# Side-chain replacements in a minibinder against a Dyadobacter DUF4142 protein

The target is a DUF4142 domain-containing protein from Dyadobacter.

Target sequence: MRGYLFLLLIALFFSGTGCDKDNTTDPAVIGELDKQFLLSAADDALFQVNAGQLAASGTTQKNIQDYGEEMTKDNTQAGQELQKLAGDRQVELPTTLSDERQQQLDSLAMQKSEGLDTLYLNQMIAIQERVVHMMEIEGASGKDPELKQWAEDRLPVVREFEERVKAMRE

Starting binder sequence: SMTKPQLRRLLRDHRRKHRMAVQMLRDLRAEVAGDGEGQKKAARQIMLMEQAVERKGRKAVETKQALLAA

The predicted pose of the binder on its target:
């Protein structure tokens, strides 16, 4: 009787109520997929800010310059949101690009005029496809409810960006 | 860890990339020399290329230090 009642009380408290109540700020909610999402999304956002600034001033076509300005503005805001989300979860985000994104940015910076137009569009098509996929995976398979919601809210915006950049290369 | 032959190949590669970046930066600066509007338009590109030159130079120095320590 005593041990049976004690086990029932422990199971009820342990399995259900505390974790669900406190999951918005609890570091124990974040999974490995969520951490990799924060790191990868922040790296892609930082790249898009730097690449967008270069495209806005250095490309030859107005529509590409305007897209670059929009990517800079949007990804600056997204990067700030990611910094807050990561900070709330005690995940440190790098302030510098990954080696791969840095090599891509170096390649853009070394282009002359019309070569910059072409390379920027090609890189942005690839990045937007990656970002769309990343938002889909986090939304579907993430553990952290706030990160999942952020990804789900972001997804229609980045799908529109992908459609626009693909249309420019057409 | 990398062998001495691997480090020598890596060092040659880093030095080549550094020299290419240095030359491209020099060419861009020469292209816009005496052209105030061209200099303003190219300012971000020049800044990014200056940073790339510095990073590539640092990688070459680090690789040389690793080779000497091997």
């Amino acid at each position: 009787m005593r041990g049976y009642l004690f086990l029932l009380l422990i199971a009820l408290f342990f399995s259900g109520t505390g974790c669900d109540k406190d999951n918005t700020t609890d570091p124990a909610v974040i999974g490995e997929l969520d951490k990799q999402f924060l790191l990868s999304a922040a790296d892609d956002a930082l790249f898009q800010v730097n690449a967008g600034q270069l495209a806005a001033s250095g490309t030859t076509q107005k529509n590409i310059q305007d897209y670059g300005e929009e990517m800079t503005k949007d990804n600056t805001q997204a990067g700030q949101e990611l910094q807050k989300l990561a900070g709330d979860r005690q995940v440190e985000l790098p302030t510098t690009l990954s080696d791969e994104r840095q090599q891509q940015l170096d390649s853009l910076a070394m282009q002359k005029s019309e070569g910059l137009d072409t390379l920027y569009l090609n890189q942005m098509i690839a990045i937007q496809e990656r970002v769309v996929h990343m938002m889909e995976i986090e939304g579907a398979s993430g553990k952290d409810p706030e990160l999942k919601q952020w990804a789900e809210d972001r997804l229609p915006v980045v799908r529109e960006f992908e459609e626009r950049v693909k249309a420019m290369r057409e | 860890s990398m062998t001495k032959p691997q480090l020598r190949r890596l060092l040659r590669d880093h030095r080549r990339k550094h020299r290419m970046a240095v030359q491209m930066l020099r060419d861009l600066r020469a292209e816009v020399a005496g052209d105030g509007e061209g200099q303003k338009k190219a300012a971000r590109q020049i800044m990014l290329m200056e940073q790339a030159v510095e990073r590539k130079g640092r990688k070459a120095v680090e690789t040389k230090q690793a080779l000497l320590a091997a």

All structures and outcomes here are computed predictions, and none has been measured in an experiment.

## Q45→Y

How would you describe the impact of the binder replacement Q45→Y, with the starting design as the reference?

Prediction: Strongly negative, most likely. Q45, on the binder's second helix, rests against target A109 and hydrogen-bonds to the backbone of target A109 and Q111. The mutant cannot be placed reliably, perhaps because a bulky ring cannot reproduce the amide's bonding geometry.

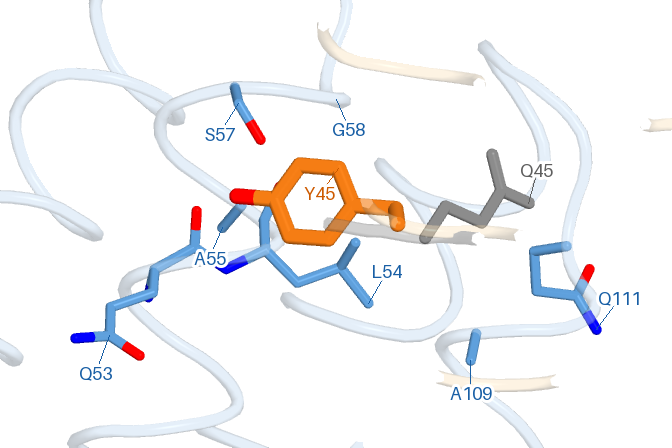
Q45→Y laid onto the reference pose, with the old side chain gray, the new one orange and target residues, including L54, A109 and Q111, blue. The close-ups each come from a single predicted structure, whose polar contacts are dashed; only those that persist from model to model count as bonds in the text.

## Q45→R

Can I order Q45→R without worrying about losing binding?

Prediction: No, binding likely drops. Arginine can donate hydrogen bonds, but may be too long to meet the target backbone where glutamine does. No dependable pose emerges to confirm this.

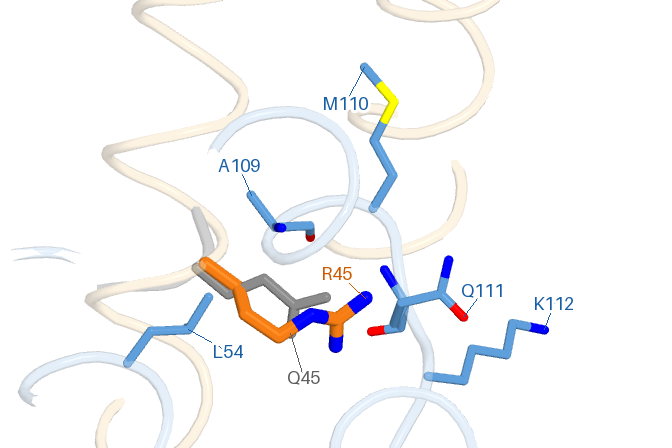
Q45→R overlaid on the reference pose, near target L54, A109 and Q111.

## M49→W

Would M49→W be a gain or a loss for binding?

Prediction: A large expected loss. M49, on the binder's second helix, lies against target A109. The mutant's placement is uncertain, but tryptophan plausibly needs more room than this spot offers.

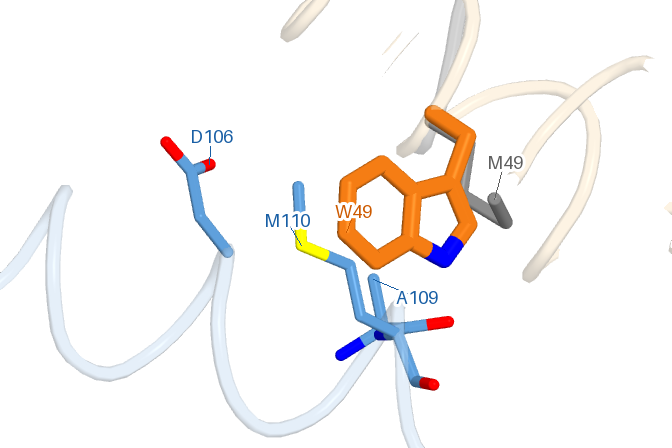
M49→W laid onto the reference pose, beside target D106, A109 and M110.

## R55→A

Could R55→A give the binder a tighter hold on the target?

Prediction: No, a much looser hold is expected. R55, also on the second helix, leans on target Q102 and forms a salt bridge with target D106. Alanine has neither the reach nor the charge, which may explain why no convincing complex appears.

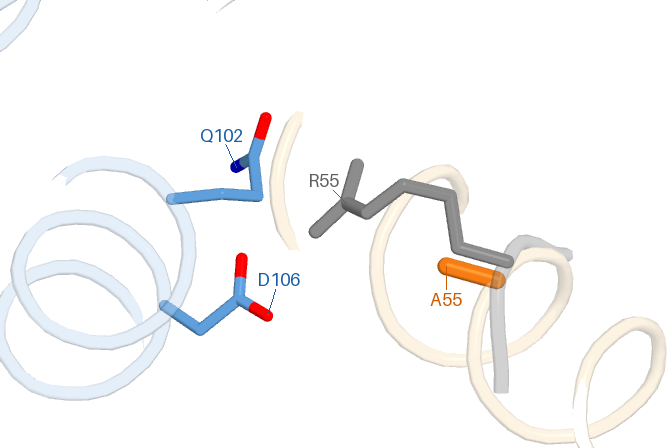
R55→A overlaid on the reference pose, with target Q102 and D106.

## L48→M

Good or bad for binding: L48→M?

Prediction: Neither, as modelled. L48, on the second helix, nestles among target L54, L105 and A109. Methionine keeps these hydrophobic contacts and also reaches target N50, with no evident benefit. The reference retains leucine.

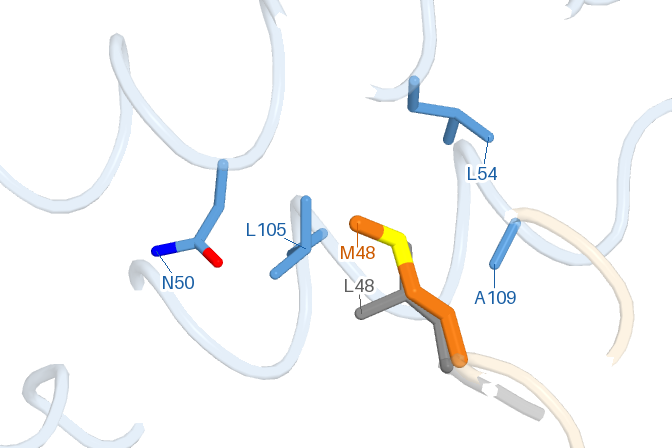
L48→M among target N50, L54, L105 and A109.

## R44→Y

Does R44→Y favour binding or disfavour it?

Prediction: It likely disfavours it. From the second helix, R44 hydrogen-bonds to target Q53 and lies along both that residue and target L54. The mutant has no reliable pose; a rigid ring may follow this surface less well than a flexible chain.

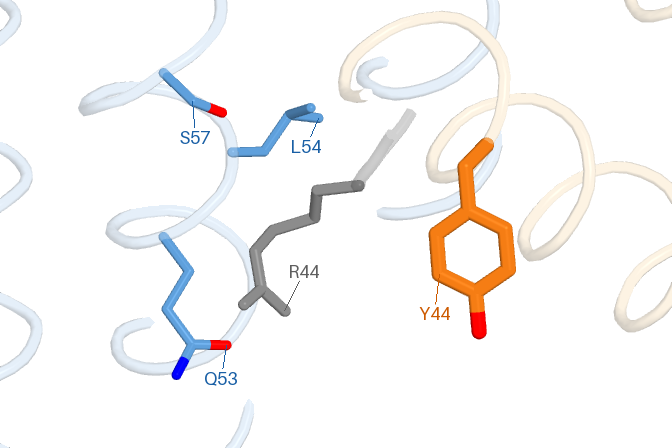
R44→Y laid onto the reference pose, near target Q53, L54 and S57.

## Q45→M

What impact would Q45→M have on binding?

Prediction: A very negative one, most likely. Methionine is close to glutamine in size but lacks the amide that bonds to the target backbone. Although the mutant's position is unresolved, this suggests that filling the space is insufficient.

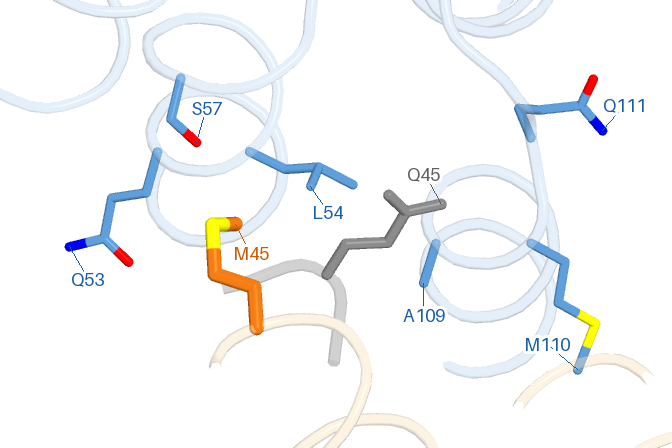
Q45→M overlaid on the reference pose, near target L54, A109 and Q111.

## M49→I

Can I order M49→I and count on keeping binding?

Prediction: No, binding is expected to fall. Isoleucine is still hydrophobic, but it branches next to the backbone, which may suit the helix or the contact with target A109 less well. Its own contacts remain uncertain.

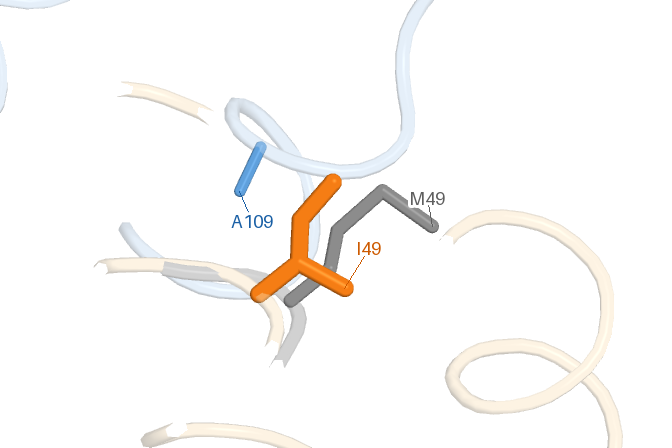
M49→I beside target A109.

## R55→Q

Would binding gain or lose from R55→Q?

Prediction: It probably loses heavily. Glutamine is polar but neutral, so it cannot preserve the salt bridge to target D106. That may be why the mutant finds no well-defined position.

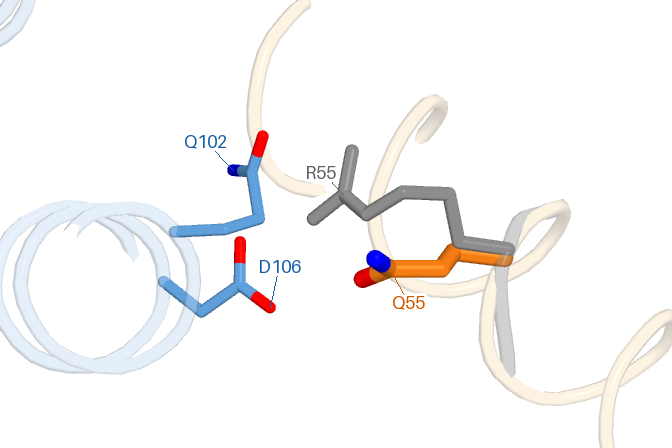
R55→Q laid onto the reference pose, with target Q102 and D106.

## M24→A

Could M24→A tighten the binder's hold?

Prediction: Yes, the modelled hold is tighter. This position on the binder's first helix touches target M110 both before and after, so the contacts alone do not explain the gain. A smaller side chain may let the surfaces settle together more easily. This mutant becomes the reference.

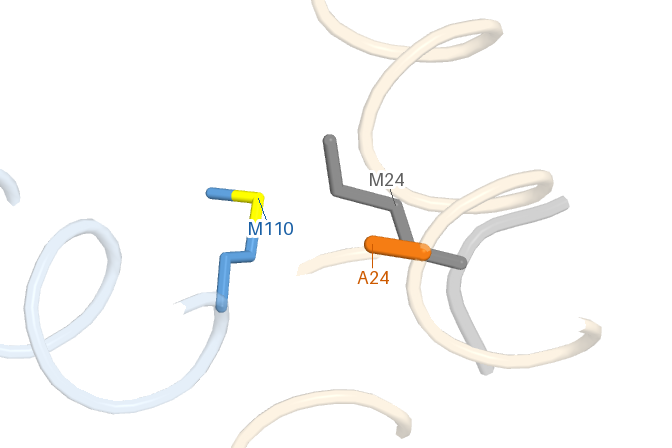
M24→A beside target M110.

## K17→R

Is K17→R good or bad for binding?

Prediction: Very bad, as modelled. K17, on the first helix, makes no persistent contact with the target, and arginine preserves its charge. Yet the mutant cannot be placed with confidence, a result the contacts leave unexplained.

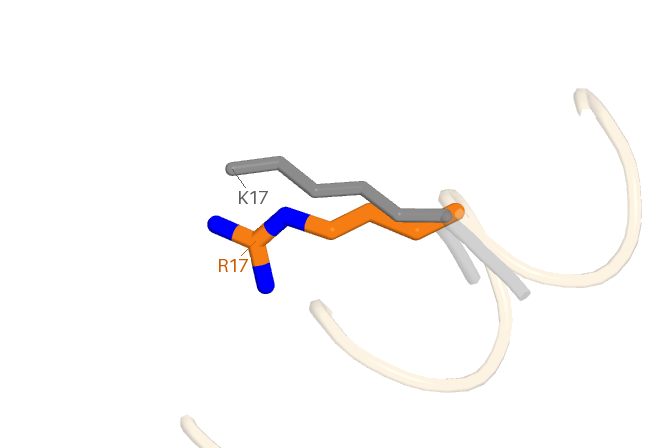
K17→R overlaid on the reference pose, with no target residue close enough to draw.

## Q45→H

Is binding favoured or disfavoured by Q45→H?

Prediction: Strongly disfavoured, most likely. In this reference, Q45 touches target L54 and A109 and still bonds to the backbone of target A109 and Q111. Histidine's ring probably presents its hydrogen-bonding atoms in unsuitable places, and no trustworthy pose results.

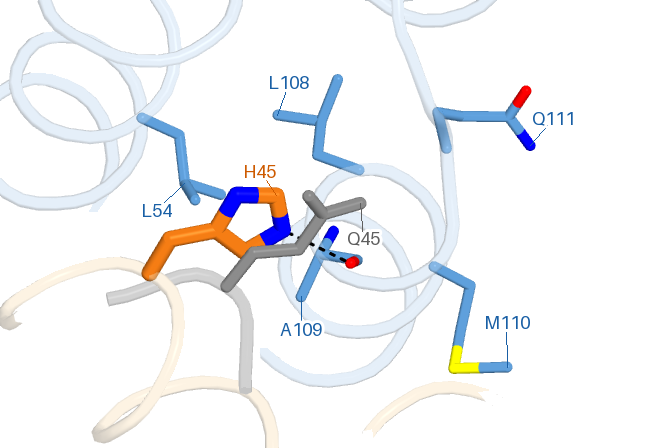
Q45→H near target L54, A109 and Q111.

## R55→Q alongside A24

How would you describe the impact of R55→Q now that the binder carries A24?

Prediction: Strongly negative again, most likely. R55 still meets target Q102 and D106 in the reference, while the mutant's placement is again doubtful. A24 apparently cannot compensate for losing the salt bridge.

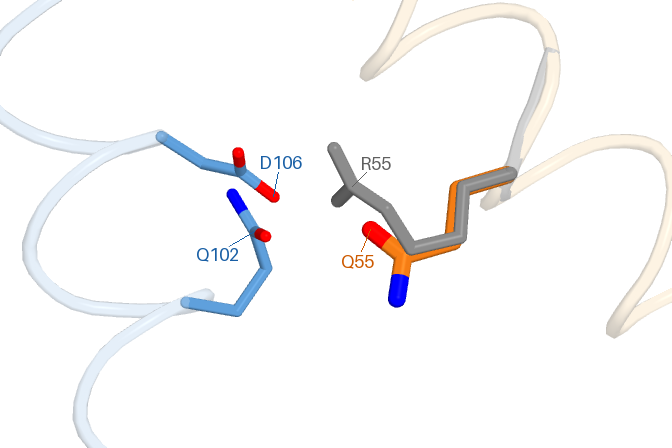
R55→Q laid onto the reference pose, beside target Q102 and D106.

## M49→L

Can I order M49→L without risking binding?

Prediction: Yes, computed binding improves greatly. Leucine touches target A109 and M110, just as methionine does in the reference, and binder K56 gains packing against target D106. Leucine is smaller than tryptophan, more helix-friendly than isoleucine and less flexible than methionine, so it may fit more snugly. The tryptophan and isoleucine mutants lack A24, however, making that comparison imperfect. The reference now carries A24 and L49.

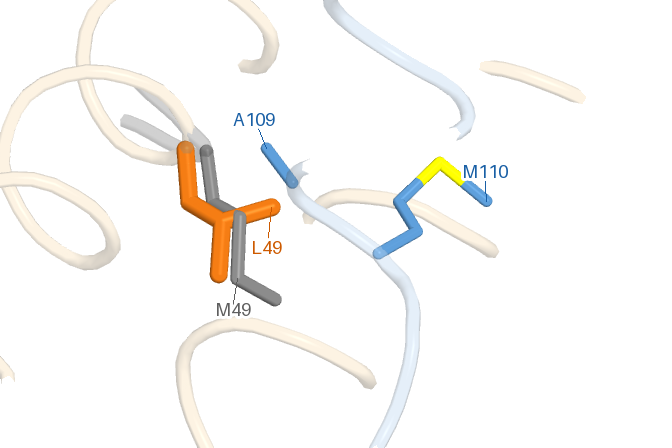
M49→L beside target A109 and M110.

## R55→E

Is R55→E a gain or a loss for binding?

Prediction: A large computed loss. Glutamate puts a negative charge near target D106, presumably turning attraction into repulsion. A new hydrogen bond from binder R44 to target N50 does not make up the difference.

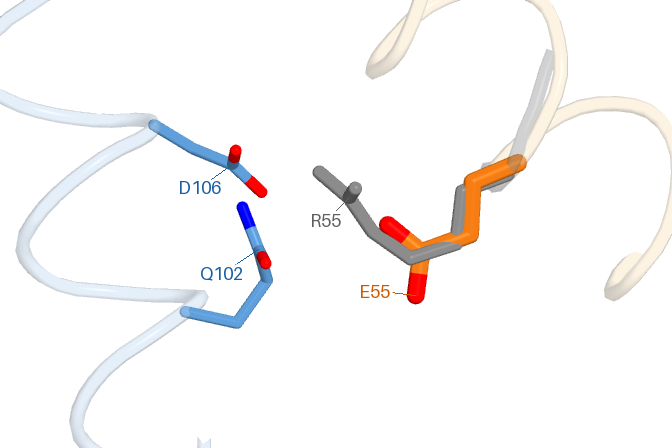
R55→E with target Q102 and D106.

## K56→L

Could K56→L give the binder a firmer hold?

Prediction: Yes, a firmer hold is expected. K56, on the second helix, packs against target D106 and forms a salt bridge with it, whereas leucine only grazes target D106 and M110. These contacts do not account for the gain. Leucine may stabilise the helix, with binder R55 sufficing as the charge partner. L56 joins A24 and L49 in the reference.

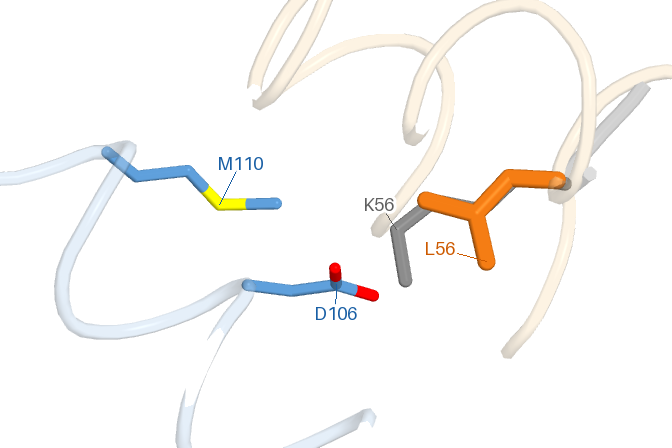
K56→L near target D106 and M110.

## R55→M

Good or bad for binding: R55→M?

Prediction: Very bad, most likely. Methionine keeps the contact with target Q102 but loses the salt bridge to target D106, suggesting that packing cannot substitute for arginine's charged tip.

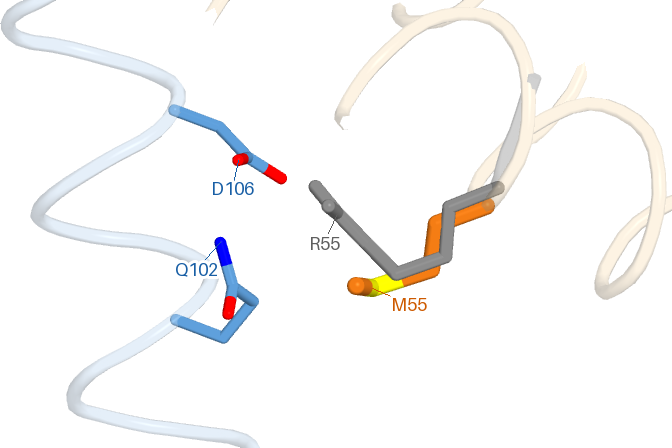
R55→M beside target Q102 and D106.

## The resulting design

The best design overall combines M24→A, M49→L and K56→L. It is predicted to bind far better than the starting design, with a confidently modelled interface.

Final binder sequence: SMTKPQLRRLLRDHRRKHRMAVQALRDLRAEVAGDGEGQKKAARQIMLLEQAVERLGRKAVETKQALLAA

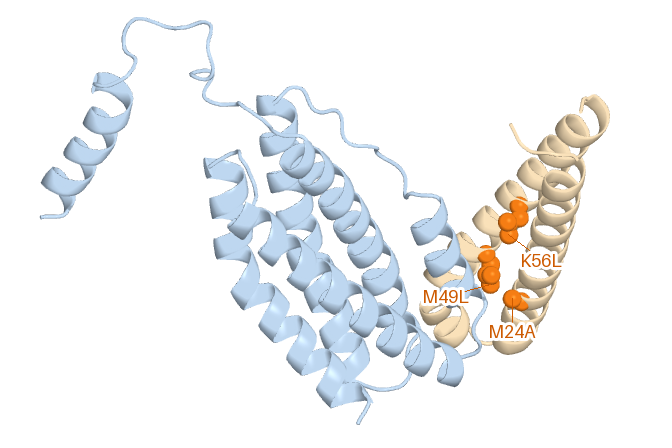
The whole final complex, with the target pale blue, the binder pale orange and the side chains changed by M24→A, M49→L and K56→L as orange spheres.

## What this target wants from a binder

The predictions favour an interface carried mainly by the binder's second helix. Its polar anchors are R44 for target Q53, Q45 for the backbone of target A109 and Q111, and R55 for target D106.

Between these anchors, they favour medium-sized hydrophobic side chains: leucine or methionine at binder position 48 against target L54, L105 and A109, and leucine at 49 against target A109 and M110. Binder M20 and A24 also meet target M110, with alanine preferred over methionine at 24. At binder position 56, leucine is preferred over lysine, so not every modelled salt bridge is worth keeping.

On the binder, the predictions argue against replacing Q45, removing or reversing the charge at 55, and placing tyrosine at 44, tryptophan or isoleucine at 49, or arginine at 17.